Designing a nanobody against a Bacillales SCP2 domain-containing protein

The site on this SCP2 domain-containing protein from Bacillales poses a problem of mixed chemistry. Its mostly helical surface sets methionine, leucine and isoleucine among hydroxyl groups and charged side chains, so a binder must cover greasy patches without leaving buried polar groups unpaired. All structures here are computed, and the outcomes are predictions drawn from them rather than measurements.

Target sequence: MVKTIKEYSLADLMERIEEIFNANPGPLRGFEAVVQYDVYGEDKGTYQHTFKDGKLTIIKGVETTPHCTMQLSYDNFKKFVLGKQSGTMALLTGKVRVVGNISIGLKIESILRRYNIREPF

Starting nanobody: QVQLVESGGGMVQPGGSLRLSCAASGFTFSDYLMSWVRRAPGKGPEWVSSIIQDGSASLYADSVKGRFTISRDNAKNTLYLQMNSLKPEDTALYYCAKIPSPENPGKGDWGQGTQVTVSS

In silico complex, binder last:
Amino acid sequence: MVKTIKEYSLADLMERIEEIFNANPGPLRGFEAVVQYDVYGEDKGTYQHTFKDGKLTIIKGVETTPHCTMQLSYDNFKKFVLGKQSGTMALLTGKVRVVGNISIGLKIESILRRYNIREPF
Amino acid sequence: QVQLVESGGGMVQPGGSLRLSCAASGFTFSDYLMSWVRRAPGKGPEWVSSIIQDGSASLYADSVKGRFTISRDNAKNTLYLQMNSLKPEDTALYYCAKIPSPENPGKGDWGQGTQVTVSS
């Protein structure tokens, strides 16, 4: 039975994101940043997304000082990645907190919208 | 004190255009990400568009992409929303929103809104 995105663990979702972005790296061109996700709730962990040289590398933990940190529940992380919740509304309603450069958060959302991260390709 | 004053709403026929303005005061406008949010009758708030501090990047809800354009003039402390090809579904109270900064986390601010009504 094919596993849906709703059934993905946080670790599985992070792997899926890395695969999708690097399989079609065009939207990443010229973008350099380290974005950290502090995820809590039903599944949790801290991950750093490093955008450099036209590709994305995802590491569990903290390796460098991030430019932007998003702090949110796993449920809200899934909604954000799937494009079901705008980052602006999440900030206004307290569903996400951003530390650091909030403009990078908007750029990440813009990049995400260029990918179809939904269930199977 | 933070003030956000929206203007430019009105009644328009489908296919028409309107330009909303938001005059900002009481804070350093250029330091903040700004957004438009709308509330249709009987519905909760819906995000429309956001623009970063220097105006070089913006993002739109799918329902308005290609029809609406957000912009800002930091010298005039004003946020704009150009709305083209308006549809009845765009009828709502439109709010200008100041997004909390990471350095000053806390409340977001928004104004009283300006009414946009699209009907034949």

Residues are numbered sequentially along each chain, not by an antibody scheme. Every substitution is in the binder, and each mutant is compared with its parent, the best design up to that point.

The first mutant has tryptophan in place of Ile52, a CDR2 residue that rests against the target's Ser103 and Leu106. This variant is predicted to lose affinity and is dropped. It has no reliable modelled pose, so its contacts are unknown, but the indole ring may be too bulky to sit against this helix.

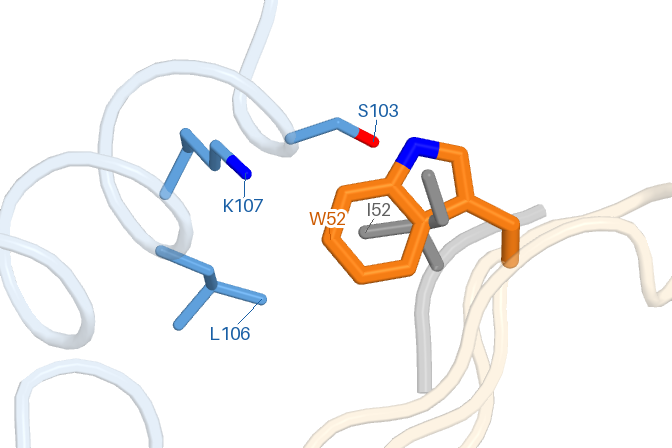
Tryptophan in place of Ile52 near target Ser103, Leu106 and Lys107, with the old side chain gray, the new one orange and target residues blue. Here and below, any dashes link polar atoms that lie close in one sampled model; the text goes by what most predictions agree on, which may be fewer bonds.

The next mutant has threonine in place of Ser58 in CDR2 and, in CDR3, glycine in place of Ser101 and serine in place of Gly108. Neither original serine touches the target steadily, and Gly108 grazes target Leu92. For this set, the model expects binding to fall, so the starting design stays. No dependable pose emerges, and the sparse original contacts do not explain the loss.

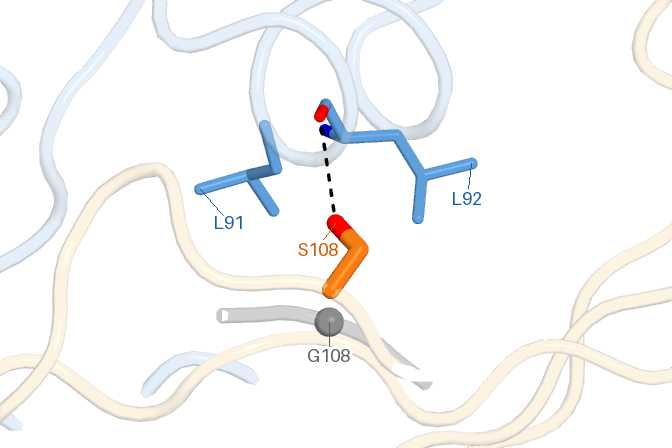
Serine in place of Gly108, with target Leu91 and Leu92.

Asparagine in place of Asp31 (CDR1) comes with isoleucine in place of Ala57 (CDR2) and threonine in place of Pro102 (CDR3). Of the old residues, only the proline has steady contacts, with target Val98, Val99 and Gly100. In the prediction, the combination seems to help binding, and it becomes the parent. Ile57 now lies against target Lys107, and the backbone of binder Tyr60 hydrogen-bonds to target Arg113. Thr102 only brushes target Val98, and Asn31 finds no partner. Isoleucine may help by covering the lysine's hydrocarbon stem, though the three effects cannot be separated.

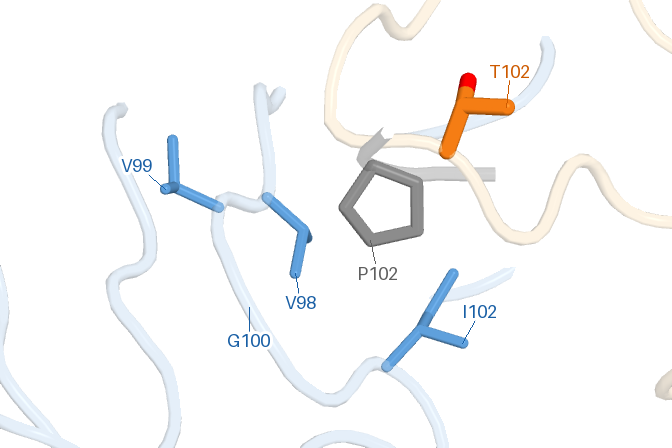
Threonine in place of Pro102, with target Val98, Val99, Gly100 and Ile102.

Glycine in place of Ser101, a CDR3 residue with no lasting target contact, is now tried alone. As a variant of the parent, it is predicted to be about equally effective, and it is not kept. The glycine makes no steady contact either. The bond from binder Tyr60 to target Arg113 disappears, which suggests that it contributes little.

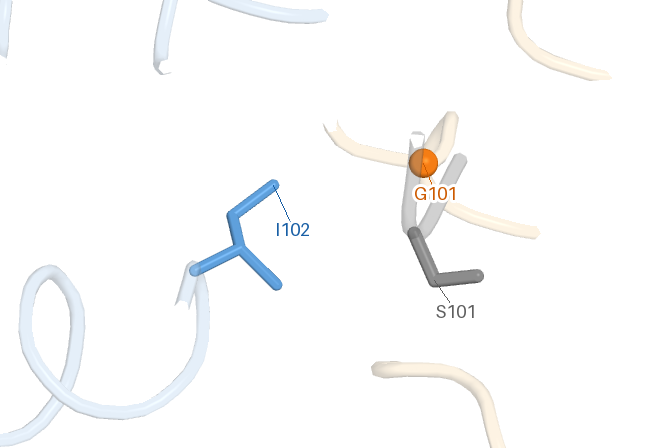
Glycine in place of Ser101, with target Ile102.

Another mutant has asparagine in place of Ile52, asparagine in place of Gly106 and serine in place of Gly108. In the parent, the isoleucine leans on target Ser103, while the two CDR3 glycines skim target Leu91 and Leu92, respectively. The modelled complex is likely far tighter than the parent's, and all three substitutions are carried forward. Asn52 hydrogen-bonds to target Ser103, and neither new CDR3 residue makes steady contact. Binder Leu33 and Ile57 gain contacts with target Ser103 and Leu106, respectively, while the Tyr60 bond is lost. An amide plausibly suits the serine hydroxyl better than a hydrocarbon does, but this mutant does not isolate that effect.

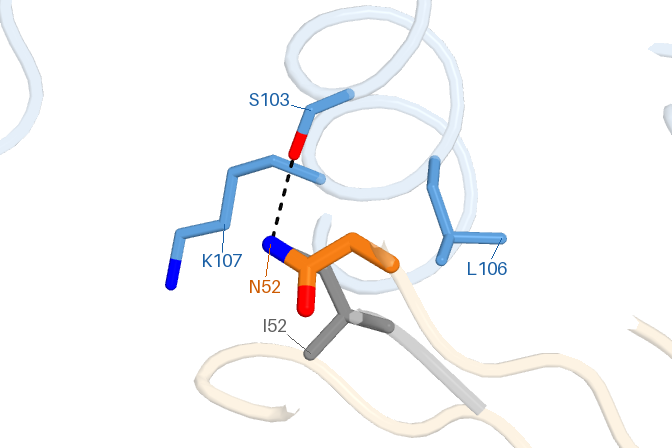
Asparagine in place of Ile52, with target Ser103, Leu106 and Lys107.

Threonine in place of Ser35 (CDR1) is combined with tyrosine in place of Leu59 (CDR2) and valine in place of Ile99 (CDR3). On the target, the serine grazes Thr88, the leucine covers Leu106, Glu109 and Ser110, and the isoleucine meets Thr88 and Leu91. The bottom line is much poorer predicted binding, and the parent stands. The model cannot place this binder with confidence. Enlarging one contact residue while shortening another may spoil the fit on both helices.

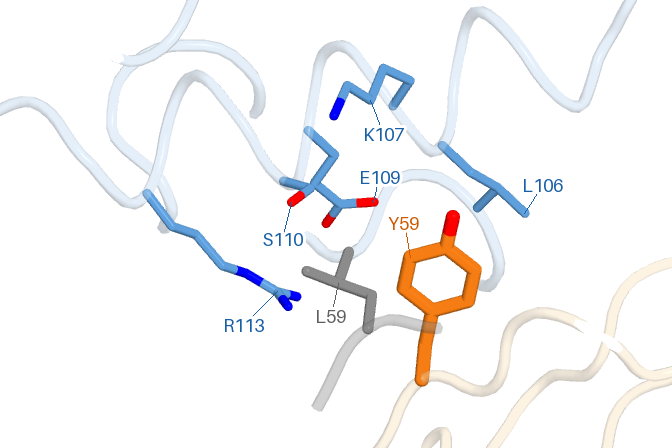
Tyrosine in place of Leu59, with target Leu106, Lys107, Glu109, Ser110 and Arg113.

Alanine in place of Pro100 alters a CDR3 residue in light contact with target Leu91, Leu92 and Ile102. The alanine variant roughly keeps its predicted affinity and is not adopted. Ala100 still brushes target Leu91 and Ile102. Binder Thr102 gains a backbone-to-backbone hydrogen bond with target Val98 and a contact with target Val99, binder Glu103 reaches target Gly100, and binder Leu33 leaves target Ser103. The loop appears able to rearrange at little net cost.

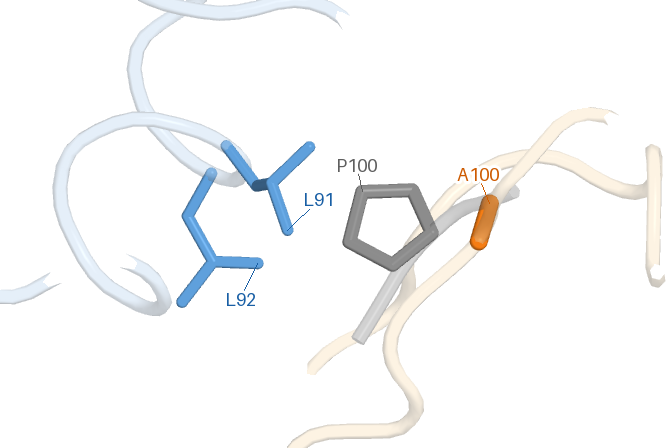
Alanine in place of Pro100, with target Leu91 and Leu92.

Next come tryptophan in place of Ile57, leucine in place of Ala97 and tryptophan in place of Ser101. Ile57 sits on target Leu106 and Lys107, Ala97 at the base of CDR3 meets target Leu92, and Ser101 has no steady partner. For this trio, the model expects binding to fall sharply, and it is discarded. There is no trustworthy pose to inspect, but all three side chains grow, so crowding is a reasonable guess.

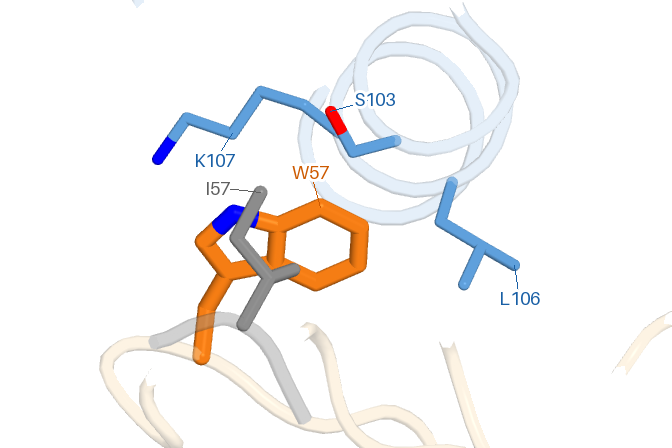
Tryptophan in place of Ile57, with target Ser103, Leu106 and Lys107.

Serine in place of Gln53 (CDR2) accompanies alanine in place of Leu59 and glutamine in place of Thr102. Gln53 lightly touches target Ile102 and Ser103, Leu59 covers target Leu106, Glu109 and Ser110, and Thr102 grazes target Arg97 and Val98. As computed, the set seems to hurt binding badly and is not kept. No convincing pose results. Shortening the leucine could remove useful nonpolar contact, although the other substitutions may share the blame.

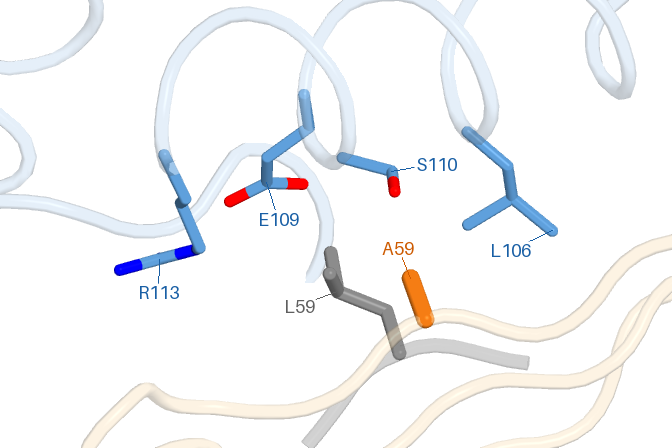
Alanine in place of Leu59, with target Leu106, Glu109, Ser110 and Arg113.

Isoleucine in place of Asn52 restores the starting residue where the parent hydrogen-bonds to target Ser103. As a variant of the parent, it is predicted to be a weaker binder, so asparagine stays. The isoleucine touches target Ser103 and Leu106, but its side chain cannot form the bond. Binder Leu33 also loses target Ser103, and binder Ile57 loses target Leu106. This single change shows a preference for asparagine, probably because it pairs with the hydroxyl and lets its neighbours settle against the helix.

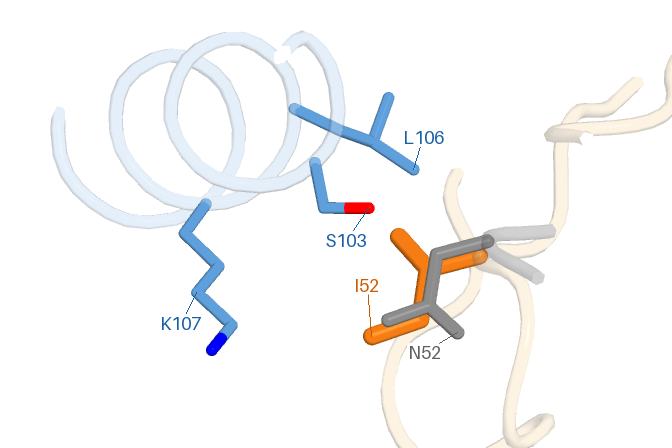
Isoleucine in place of Asn52, with target Ser103, Leu106 and Lys107.

A CDR3 mutant carries tyrosine in place of Ile99, methionine in place of Ser101 and valine in place of Thr102. Ile99 rests on target Thr88 and Leu91, Ser101 lacks a steady contact, and Thr102 skims target Arg97 and Val98. The modelled complex is likely far looser than that of the parent, which is retained. The pose is uncertain, but an aromatic ring may not fit the space that the isoleucine fills.

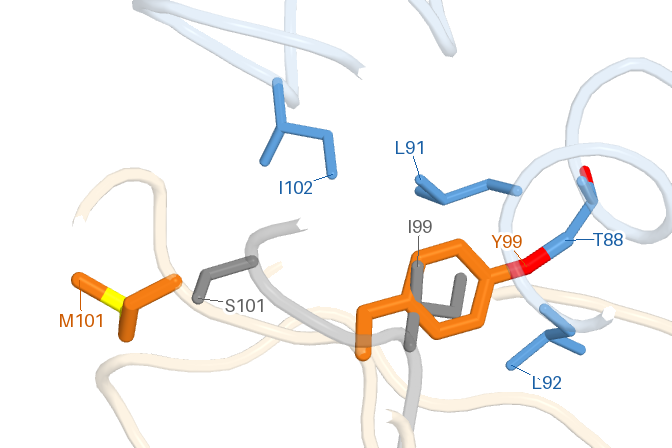
Tyrosine in place of Ile99 and methionine in place of Ser101, with target Thr88, Leu91, Leu92 and Ile102.

Glycine in place of Gln53 joins alanine in place of Thr102 and leucine in place of Pro105 in CDR3. All three old residues touch the target lightly: the glutamine at Ile102 and Ser103, the threonine at Arg97 and Val98, and the proline at Leu91, Leu92 and Gly94. The net prediction is poorer binding, and the parent is unchanged. Leu105 lies against target Arg97, Ala102 brushes target Val98 through Gly100, and Gly53 grazes target Ser103. That serine loses both its bond to binder Asn52 and its contact with binder Leu33, which may account for the decline.

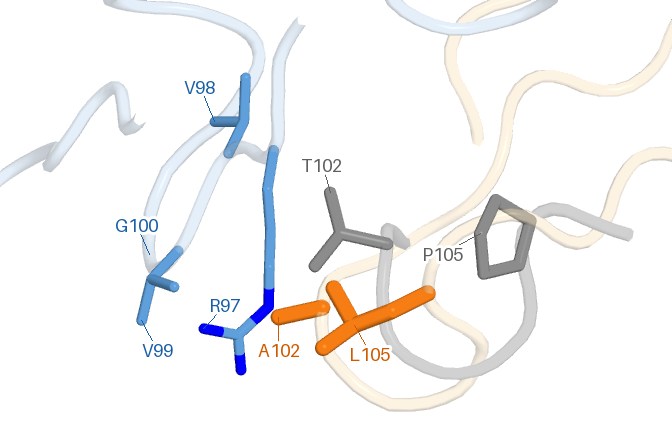
Leucine in place of Pro105 and alanine in place of Thr102, with target Arg97 through Gly100 and the old binder laid onto the new pose.

The following mutant has isoleucine in place of Ser50, arginine in place of Ile57 and leucine in place of Ile99. Ser50, in CDR2, hydrogen-bonds to target Thr88. Ile57 contacts target Leu106 and Lys107, and Ile99 contacts target Thr88 and Leu91. This variant suffers a large loss of predicted affinity and is set aside. Without a reliable pose the reasons are conjecture: isoleucine lacks the serine's hydroxyl, and arginine would bring positive charge close to a lysine.

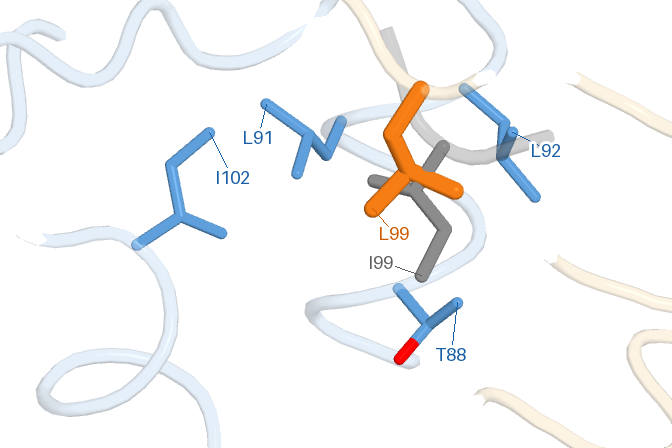
Leucine in place of Ile99, with target Thr88, Leu91, Leu92 and Ile102.

Isoleucine in place of Asn52 returns, now with proline in place of Thr102 and isoleucine in place of Pro105. Asn52 bonds to target Ser103, Thr102 grazes target Arg97 and Val98, and Pro105 skims target Leu91, Leu92 and Gly94. Here the model expects binding to fall steeply, and the parent remains. No credible pose is found. Since reverting position 52 alone costs less, the CDR3 substitutions probably add to the damage, perhaps because moving a proline reshapes the loop.

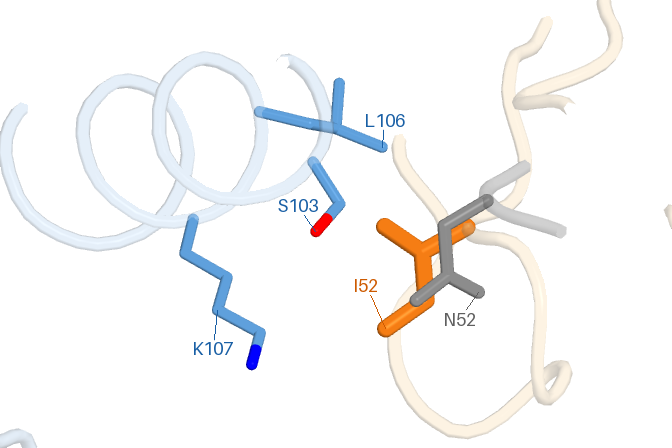
Isoleucine in place of Asn52, beside target Ser103, Leu106 and Lys107.

Valine in place of Leu33 (CDR1) is tried with glutamine in place of Ile57 and tyrosine in place of Leu59. All three old residues contact target Leu106. Leu33 also meets target Ile102 and Ser103, Ile57 meets target Lys107, and Leu59 meets target Glu109 and Ser110. In the model, the set seems to hurt binding greatly, and it is dropped. Val33 keeps only target Leu106, Gln57 has no steady contact, and Tyr59 lies on target Leu106, Lys107 and Ser110. The Asn52 bond is lost, binder Ile99 trades target Leu91 for Ile102, and binder Thr102 gains target Val99. Disruption of the aliphatic cluster on this helix is a likely cause.

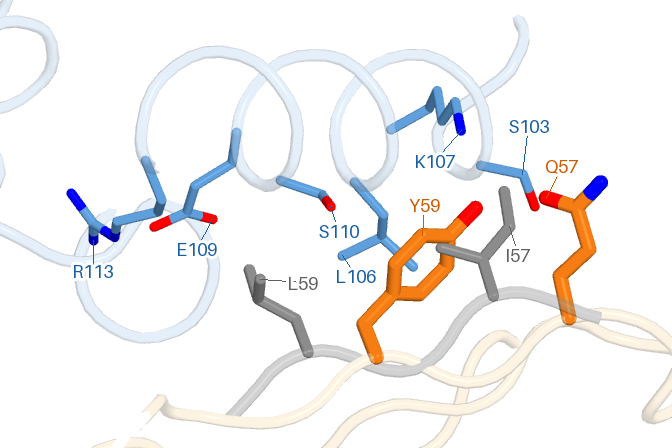
Tyrosine in place of Leu59 and glutamine in place of Ile57, with target Ser103, Leu106, Lys107, Glu109, Ser110 and Arg113.

Lysine in place of Glu103 reverses the charge of a CDR3 residue that forms a salt bridge with target Arg97. As a variant of the parent, it is predicted to be a stronger binder, and it is kept. Lys103 has no steady target contact, and binder Leu33 loses its contact with target Ser103, so these changes do not explain the gain. The salt bridge may have been worth little, as is common for those exposed to water.

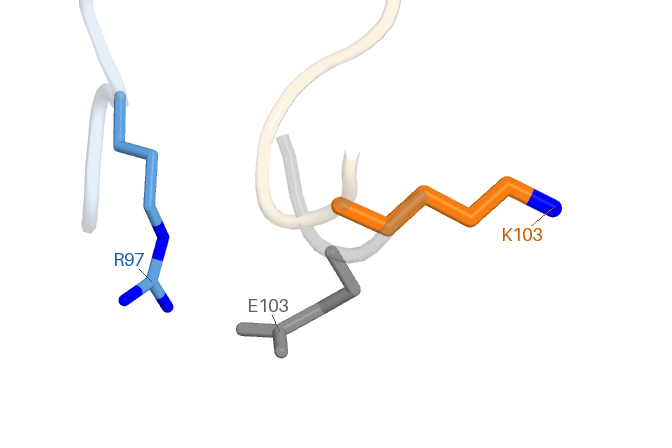
Lysine in place of Glu103, with target Arg97.

That mutant is the best design overall: QVQLVESGGGMVQPGGSLRLSCAASGFTFSNYLMSWVRRAPGKGPEWVSSINQDGSISLYADSVKGRFTISRDNAKNTLYLQMNSLKPEDTALYYCAKIPSTKNPNKSDWGQGTQVTVSS

It differs from the start by Asn31, Asn52, Ile57, Thr102, Lys103, Asn106 and Ser108. It is predicted to bind far better than the starting nanobody, although confidence in its modelled interface is only moderate.

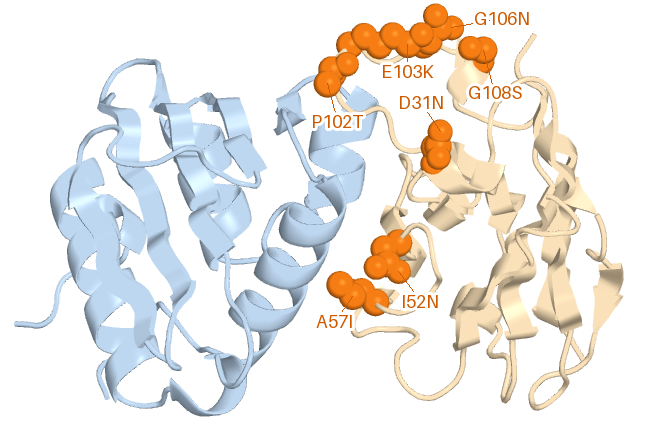
The final complex, with the target pale blue, the binder pale orange and the side chains that differ from the start as orange spheres.

The predictions favor medium-sized aliphatic side chains around target Leu106, supplied by binder Leu33, Ile57 and Leu59. They also favor small polar partners for the target's hydroxyls: Asn52 for target Ser103, supported by a single substitution, and less certainly Ser50 for target Thr88. Binder Ala97, Ile99, Pro100 and Pro105 cover the patch around target Leu91 and Leu92, while the backbone of binder Ser101 bonds to that of target Val98. Nonpolar framework residues, never varied here, complete the interface, with Val37, Pro45 and Trp47 on target Met89 and Trp110 on target Leu92.

In CDR3, the predictions tolerate alanine at binder position 100 and glycine at 101, and they prefer lysine to glutamate at 103. They disfavor isoleucine or tryptophan at 52. They also argue against resizing Leu59 or Ile99 and against a bulky or polar replacement for Ile57, though those warnings rest on mutants with several substitutions at once.